User: The target is an acyl carrier protein from Cytophagales, possibly a single domain of it: MGKYSQLRKITQVFSEYGIVLTGARKHDHFIFDLRMDKIFLNGLIYELEYALNIELEDHKVINVNAPSQLIALLLD

The starting binder is an antibody Fv: VH: QVQLVQSGAEVKKPGASVKVSCKASGYTFPPALIHWVRQAPGQGLEWMGYIYPKSGDAKYNEKFRGKATMTSDTSASTAYMELSSLRSDDTAVYYCARQEGIFSGLDYWGQGTTVTVSS VL: DIVMTQSPSTLSASVGDRVTITCKASQDIYKFLAWYQQKPGKAPKLLISDATRLRSGVPSRFSGSGSGTEFTLTISSLQPDDFATYFCQQNLSAPYTFGQGTKLEIK

Predicted structure:
Amino acid sequence: MGKYSQLRKITQVFSEYGIVLTGARKHDHFIFDLRMDKIFLNGLIYELEYALNIELEDHKVINVNAPSQLIALLLD
Amino acid sequence: QVQLVQSGAEVKKPGASVKVSCKASGYTFPPALIHWVRQAPGQGLEWMGYIYPKSGDAKYNEKFRGKATMTSDTSASTAYMELSSLRSDDTAVYYCARQEGIFSGLDYWGQGTTVTVSS
Amino acid sequence: DIVMTQSPSTLSASVGDRVTITCKASQDIYKFLAWYQQKPGKAPKLLISDATRLRSGVPSRFSGSGSGTEFTLTISSLQPDDFATYFCQQNLSAPYTFGQGTKLEIK
């Protein structure tokens, strides 16, 4: 799967969760700035893994706070 | 290398206030949360609240609303907790602790600040 | 508030024993649970995040399991350094409550 195809899927899933990844917004804290709760964030991560057919390592996910950090993990 | 250093022990009379500091080093201060946890003598751990230093927003355990005020100074890499209207049952060790990521526990703790309130 | 109940409150064991400490949540907290070790006069030390994620530098004899409402901390072969008080904490929603603690004593 090419990087543009992955980015399009990622953007689509984020959009379904009400998150627009433009400008500084991608650095916003999921809980405090984007006002998600942990259950919905866990669901977002699951949907992203499913859409990309990947499984993120838990030790890397545990330190995620913002979309930019999660996207970096997904595209690695 | 991550370190949280708290201000020293305090002895106060009932009705006074106290401000405990928690200076962070060895990491980028604003993104991580700083929690405050108390432990009364011979008792367990009690969560008091946290501050998000980037925005200054705080979340309090309702039990401590009006008692505790949590603030931060990003330029000094320091979090603060002020306790007002002290009573003898506020006598405890007060810890600050860092939460690096949303799913992580409190990975680094300060050494604790003993606050003693006696009449 | 989510109530975290640990059992037992006190546990006596010998070096080499396998010990298990249980933490029960009053509601589903998924996997949002941490375990801490505390020795007298010292700050707590994080052992496990996310129910099962061993912190770097924590000995592999420590392990965590469970999800939902019931969680366990297991020490597979107790060492002298492991005699301490252990706390669980839920971090699903504020207030991020701790269990009452389990004191692990030498038999």

Where does it sit on the target?

Expert: The modelled site spans target helix residues including Lys38, Ile39, Leu41, Asn42, Ile45, Asp58 and Ile62, and loop residues including His29, Phe32, Asp33, Arg35, Val64 and Asn65. All structures and binding outcomes here come from computation, not measurement. Numbering is sequential along each chain rather than by an antibody scheme, and each trial is compared with the baseline, the best design so far.

User: What does the light-chain replacement N91D do?

Expert: Light-chain Asn91 hydrogen-bonds through its backbone to target Lys38. Computed binding stays about level, so the baseline stands. Aspartate keeps that bond and adds a salt bridge to Lys38, but the bridge between heavy-chain Lys54 and target Asp33 disappears, perhaps offsetting the gain.

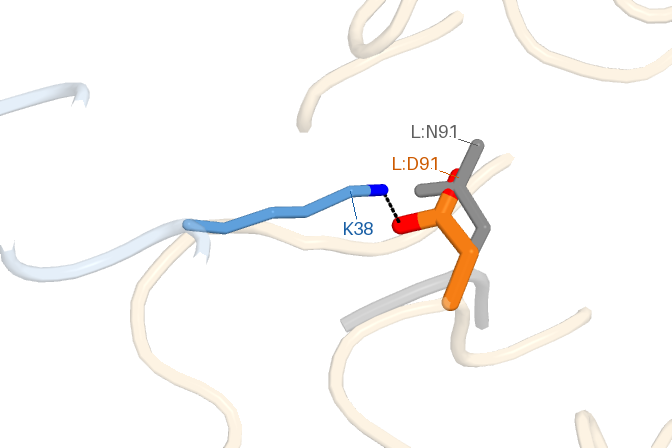
Light-chain N91D beside target Lys38, with the old side chain gray, the new one orange and the target blue. Throughout, dashed lines are the polar contacts of just the one model drawn; some don't hold up in repeat predictions, and the text doesn't count them.

User: What about light-chain F32V?

Expert: Light-chain Phe32 rests against target Lys38. Valine is predicted to destabilize the complex severely and is not kept. No reliable pose emerges, which suggests that a short side chain cannot replace the ring's broad contact with the lysine.

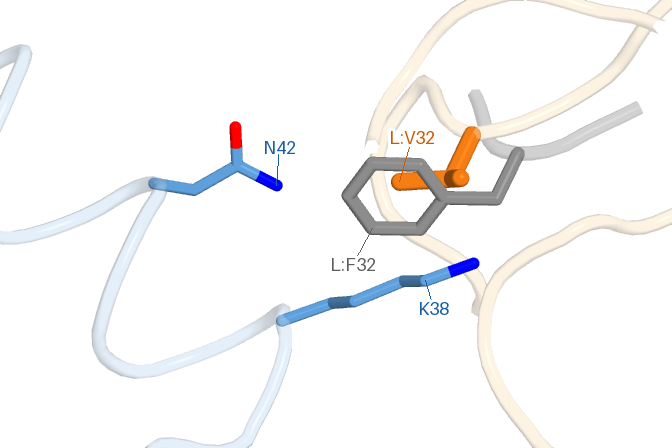
Light-chain F32V with target Lys38 and Asn42.

User: And heavy-chain E100D together with I102N?

Expert: Both lie in CDR-H3. Glu100 touches target Asn63, and its backbone hydrogen-bonds to Asn65. Ile102 nestles among target His29, Phe30, Ile31, Lys38, Leu41 and Asn65, with backbone hydrogen bonds to Lys38, Val64 and Asn65. Computed binding goes down sharply, and the pair is dropped. The binder's placement becomes uncertain. Putting polar asparagine in a largely hydrophobic pocket is a plausible cause, but neither replacement is tested alone.

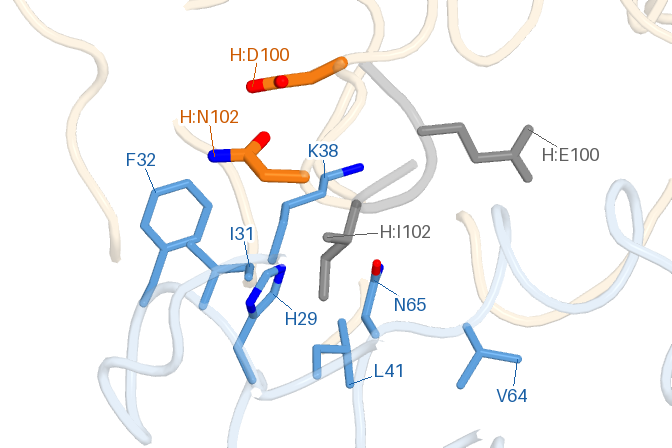
Heavy-chain E100D and I102N with target residues including His29, Ile31, Leu41 and Asn65.

User: How does heavy-chain D57E fare?

Expert: Heavy-chain Asp57, in CDR-H2, has no consistent contact with the target. The modelled interface improves, and this variant becomes the baseline. Glutamate forms a salt bridge with target Arg35, probably because its extra methylene carries the same negative charge within reach.

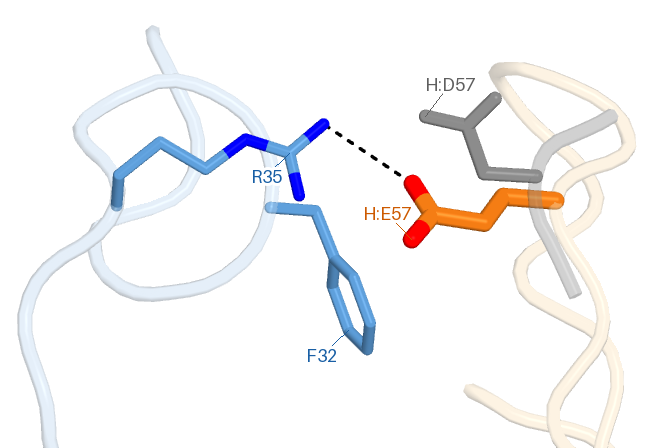
Heavy-chain D57E with target Phe32 and Arg35.

User: What happens with heavy-chain L33I?

Expert: Heavy-chain Leu33, in CDR-H1, lies against target Phe32. Predicted binding is essentially unchanged, so leucine stays. Isoleucine makes the same hydrophobic contact, which may be all this spot needs. Elsewhere, heavy-chain Ser104 loses its contact with target Ile62, and light-chain Arg53 its salt bridge to target Asp58.

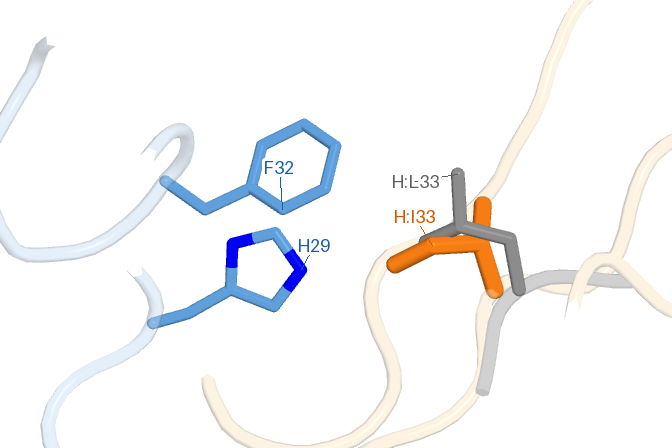
Heavy-chain L33I with target His29 and Phe32.

User: And heavy-chain F103W?

Expert: In the baseline, heavy-chain Phe103 fits against target Leu41, Asn42, Ile45 and Ile62. The tryptophan variant is a poorer predicted binder and is set aside. Its ring touches target Leu41, Ile45, Val61 and Ile62, but the backbone hydrogen bond between heavy-chain Ile102 and target Val64 is lost. The extra bulk may nudge the loop out of position.

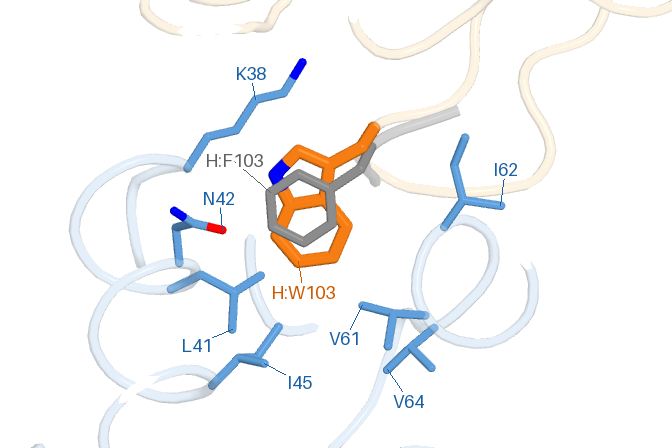
Heavy-chain F103W with target residues including Leu41, Ile45, Val61 and Ile62.

User: What about heavy-chain F103V at the same position?

Expert: This removes the ring from that same mostly hydrophobic patch. The modelled interface deteriorates greatly, so phenylalanine remains. There is no dependable pose to inspect, but valine is probably too small to fill the space between target Ile45 and Ile62.

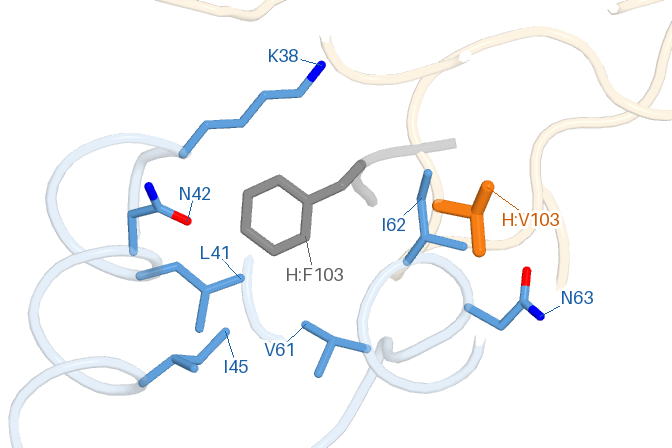
Heavy-chain F103V laid onto the baseline pose, with target residues including Leu41, Ile45 and Ile62.

User: What does heavy-chain S104Y do?

Expert: Heavy-chain Ser104 sits against target Ile62. Tyrosine is predicted to impair binding severely and is not adopted. The complex cannot be modelled with confidence, possibly because a large ring has no room where serine fits.

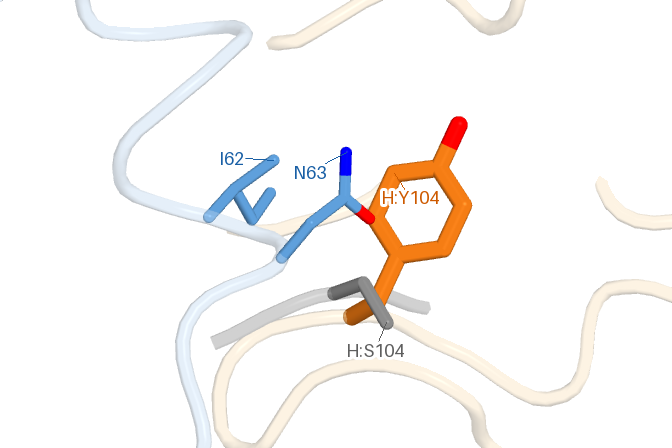
Heavy-chain S104Y with target Ile62 and Asn63.

User: How about heavy-chain I102M with F103I?

Expert: These neighbors cover the target's hydrophobic surface, Ile102 around Phe30, Ile31 and Leu41, and Phe103 around Ile45 and Ile62. The result is a far poorer predicted binder, and the baseline holds. No trustworthy pose is found. Both new residues are hydrophobic, so shape seems to matter too, though their effects cannot be separated.

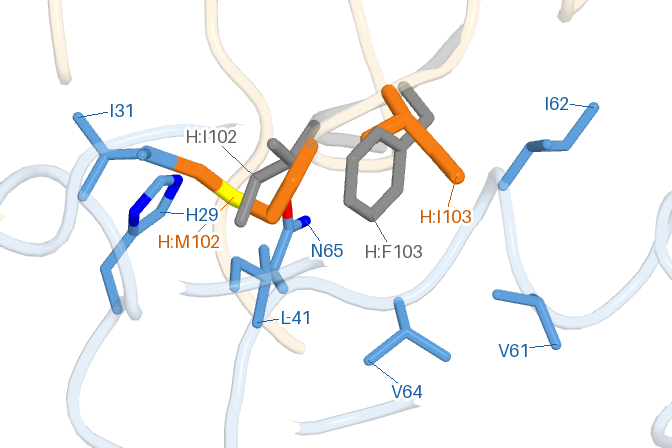
Heavy-chain I102M and F103I with target residues including Ile31, Leu41 and Ile62.

User: And heavy-chain E100Y with light-chain K31N?

Expert: Heavy-chain Glu100 contacts target Asn63 and Asn65, while light-chain Lys31 only grazes target Asn42. Computed binding goes down, and neither replacement is kept. The pose is too uncertain for contacts to explain the loss or show which replacement causes it.

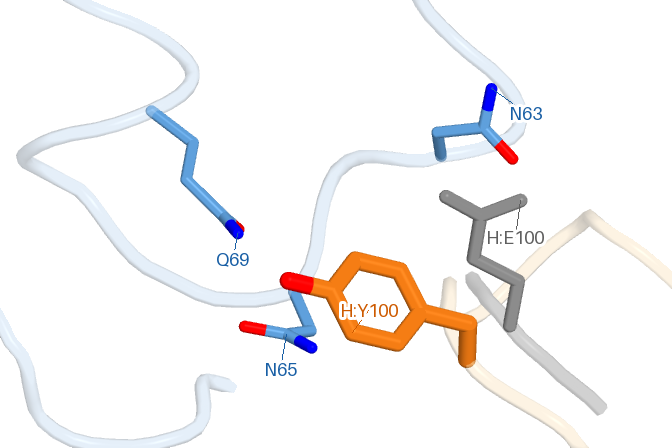
Heavy-chain E100Y with target Asn63, Asn65 and Gln69.

User: What happens with heavy-chain G101K?

Expert: Heavy-chain Gly101 skims the target stretch from Ile62 to Asn65. Lysine is predicted to destabilize the complex greatly, so glycine stays. The prediction settles on no clear arrangement. The loop may need glycine's small size or backbone freedom to lie so close to the target.

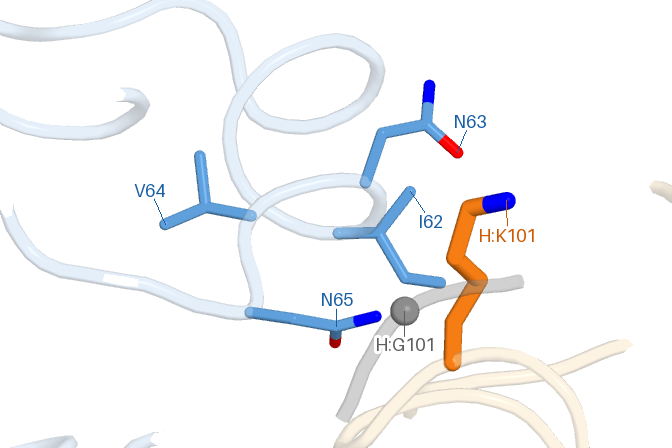
Heavy-chain G101K with target Ile62, Asn63, Val64 and Asn65.

User: What about heavy-chain P31Q plus L33V?

Expert: Heavy-chain Pro31 brushes target His29 and Asn65, and heavy-chain Leu33 meets target Phe32. Computed binding hardly moves, leaving the baseline in place. Glutamine hydrogen-bonds to target Asn65 and the backbone of His27, while valine still touches Phe32. Heavy-chain Tyr52 gains packing against target Asp33, and heavy-chain Lys54 a salt bridge to target Asp28. However, heavy-chain Glu100 loses its contact with target Asn63, and heavy-chain Ile102 its backbone bonds to target Lys38 and Asn65. Gains at the edge may cancel losses at the center.

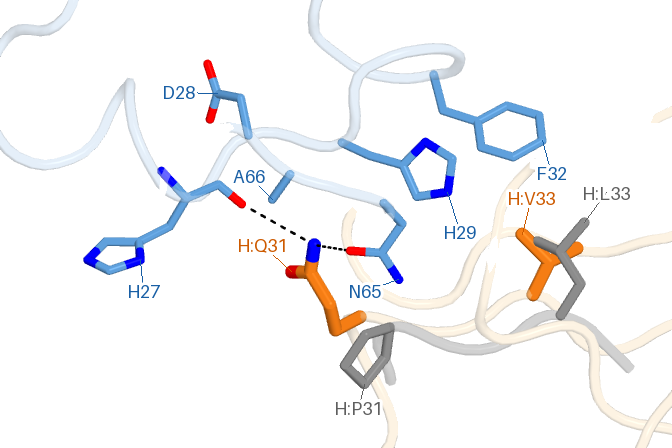
Heavy-chain P31Q and L33V with target residues including His27, His29, Phe32 and Asn65.

User: How does heavy-chain K54S fare?

Expert: Heavy-chain Lys54 forms a salt bridge with target Asp33. The variant is a comparable predicted binder and is not carried forward. Serine makes no lasting target contact, while heavy-chain Glu57 gains one with target Phe32. Either that compensates, or the bridge contributes little, as is common for exposed charge pairs.

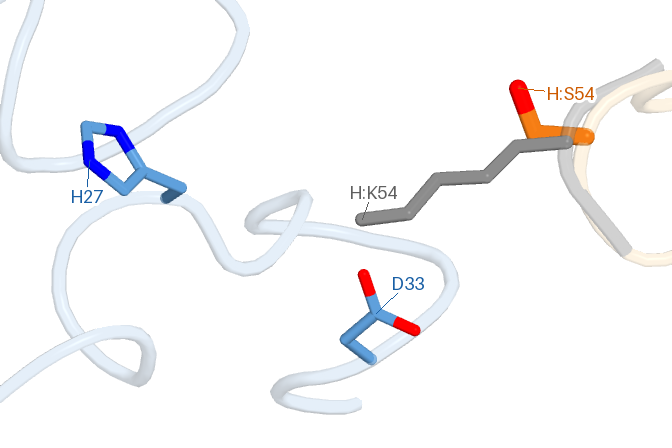
Heavy-chain K54S with target His27 and Asp33.

User: And heavy-chain F103P?

Expert: This again replaces the ring lying against target Leu41, Asn42, Ile45 and Ile62. Computed binding goes down steeply, and the baseline is retained. No convincing pose results. Proline probably leaves the patch uncovered, and it may also distort the loop by restricting the backbone.

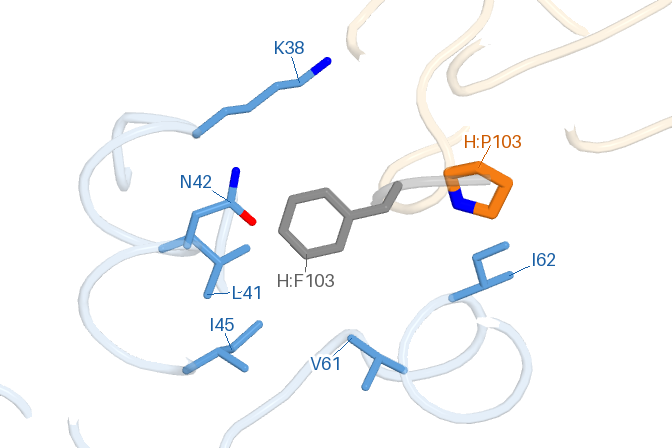
Heavy-chain F103P with target residues including Leu41, Asn42, Ile45 and Ile62.

User: What about heavy-chain P31V combined with S104Y?

Expert: Heavy-chain Pro31 lightly contacts target His29 and Asn65, and heavy-chain Ser104 touches target Ile62. The modelled interface deteriorates severely, and the pair is discarded. The binder's position is unresolved. Since S104Y alone gives a large loss, it could account for this one, leaving the effect of P31V unknown.

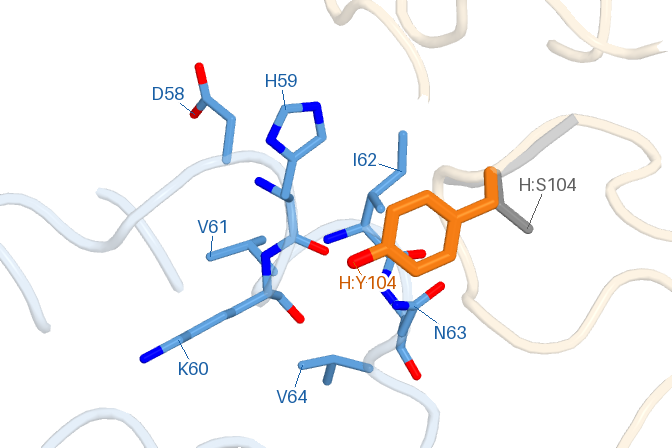
Heavy-chain S104Y laid onto the baseline pose, with target Asp58 through Val64.

User: What do light-chain Y30L and R53T do together?

Expert: Light-chain Tyr30, in CDR-L1, leans on target Ile39. Light-chain Arg53, in CDR-L2, touches target Asp58 and Ile62 and forms a salt bridge with Asp58. The pair is predicted to stabilize the complex greatly and joins heavy-chain D57E in the baseline.

Leucine keeps the Ile39 contact, while threonine gives up the bridge and fits against target Asp58, His59 and Ile62. Light-chain Lys31 now hydrogen-bonds to target Asn42, and light-chain Asp50 meets target Ile62. The smaller side chains may let the light chain settle closer, but neither replacement can be credited alone.

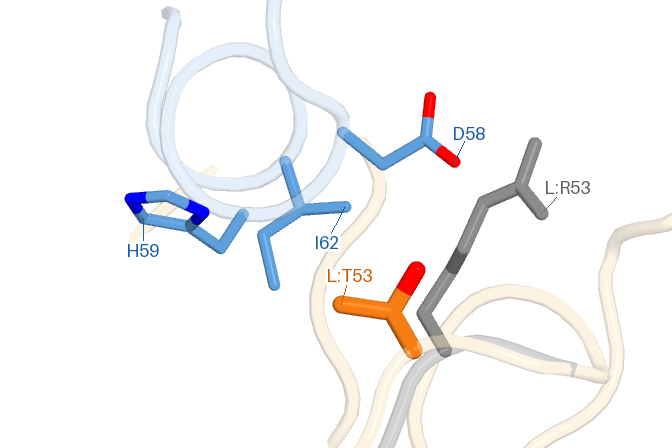
Light-chain R53T with target Asp58, His59 and Ile62.

User: What happens with heavy-chain G101Q?

Expert: Heavy-chain Gly101 makes only glancing contact with target Ile62 through Asn65. Glutamine is predicted to impair binding greatly and is not kept. It touches target Ile62 and Asn63, but its heavy-chain neighbors lose contacts: Glu100 with target Asn63, Phe103 with target Lys38, and Ile102 its backbone bond to target Val64. As with lysine, an added side chain probably disturbs the loop's close fit.

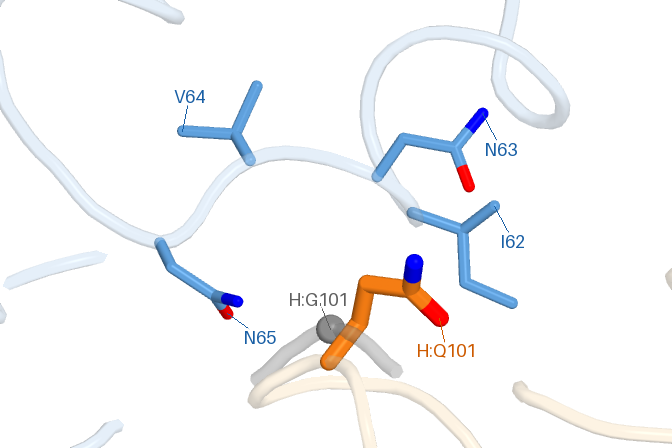
Heavy-chain G101Q with target Ile62, Asn63, Val64 and Asn65.

User: Which design is best overall, and what does this target want from a binder?

Expert: The best carries heavy-chain D57E with light-chain Y30L and R53T. It is a far better predicted binder than the start, and its interface is modelled with confidence.

Its sequence is: VH: QVQLVQSGAEVKKPGASVKVSCKASGYTFPPALIHWVRQAPGQGLEWMGYIYPKSGEAKYNEKFRGKATMTSDTSASTAYMELSSLRSDDTAVYYCARQEGIFSGLDYWGQGTTVTVSS VL: DIVMTQSPSTLSASVGDRVTITCKASQDILKFLAWYQQKPGKAPKLLISDATTLRSGVPSRFSGSGSGTEFTLTISSLQPDDFATYFCQQNLSAPYTFGQGTKLEIK

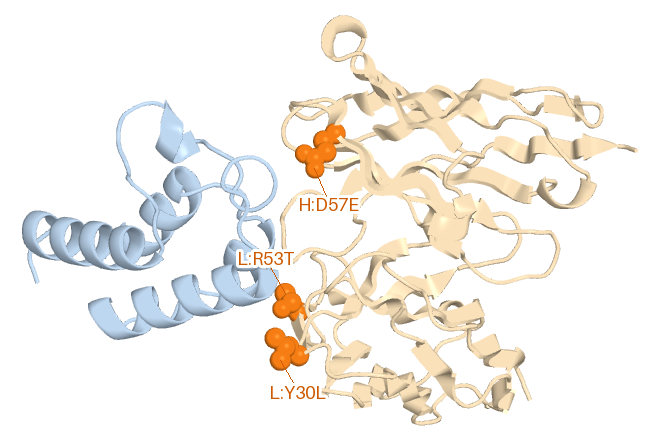
The whole final complex, with the target pale blue, the binder pale orange and the side chains that differ from the start as orange spheres.

The predictions favor a closely fitted heavy-chain CDR-H3 at the center: glycine at 101, isoleucine at 102, phenylalanine at 103 and a small residue such as serine at 104. This loop covers the hydrophobic surface around target Ile31, Leu41, Ile45 and Ile62, and pairs its backbone with those of target Ile62 and Val64. Keeping heavy-chain Glu100 also looks prudent, though the evidence for it and for Ile102 comes from contacts and paired replacements only.

Around that center, they favor heavy-chain glutamate at 57, long enough to reach target Arg35, and light-chain phenylalanine at 32 against target Lys38. Light-chain leucine at 30 and threonine at 53, taken together, suit target Ile39 and the patch around Asp58 and Ile62. Heavy-chain position 33 accepts the branched hydrophobic residues tried against target Phe32, and heavy-chain position 54 can do without its charge.

The predictions argue against adding long side chains at heavy-chain 101, bulk at 104, a smaller or larger residue at 103, or valine in place of the ring at light-chain 32. They also caution against judging a design by one salt bridge or hydrogen bond, since new contacts appear to help most when the existing fit, especially that of CDR-H3, is preserved.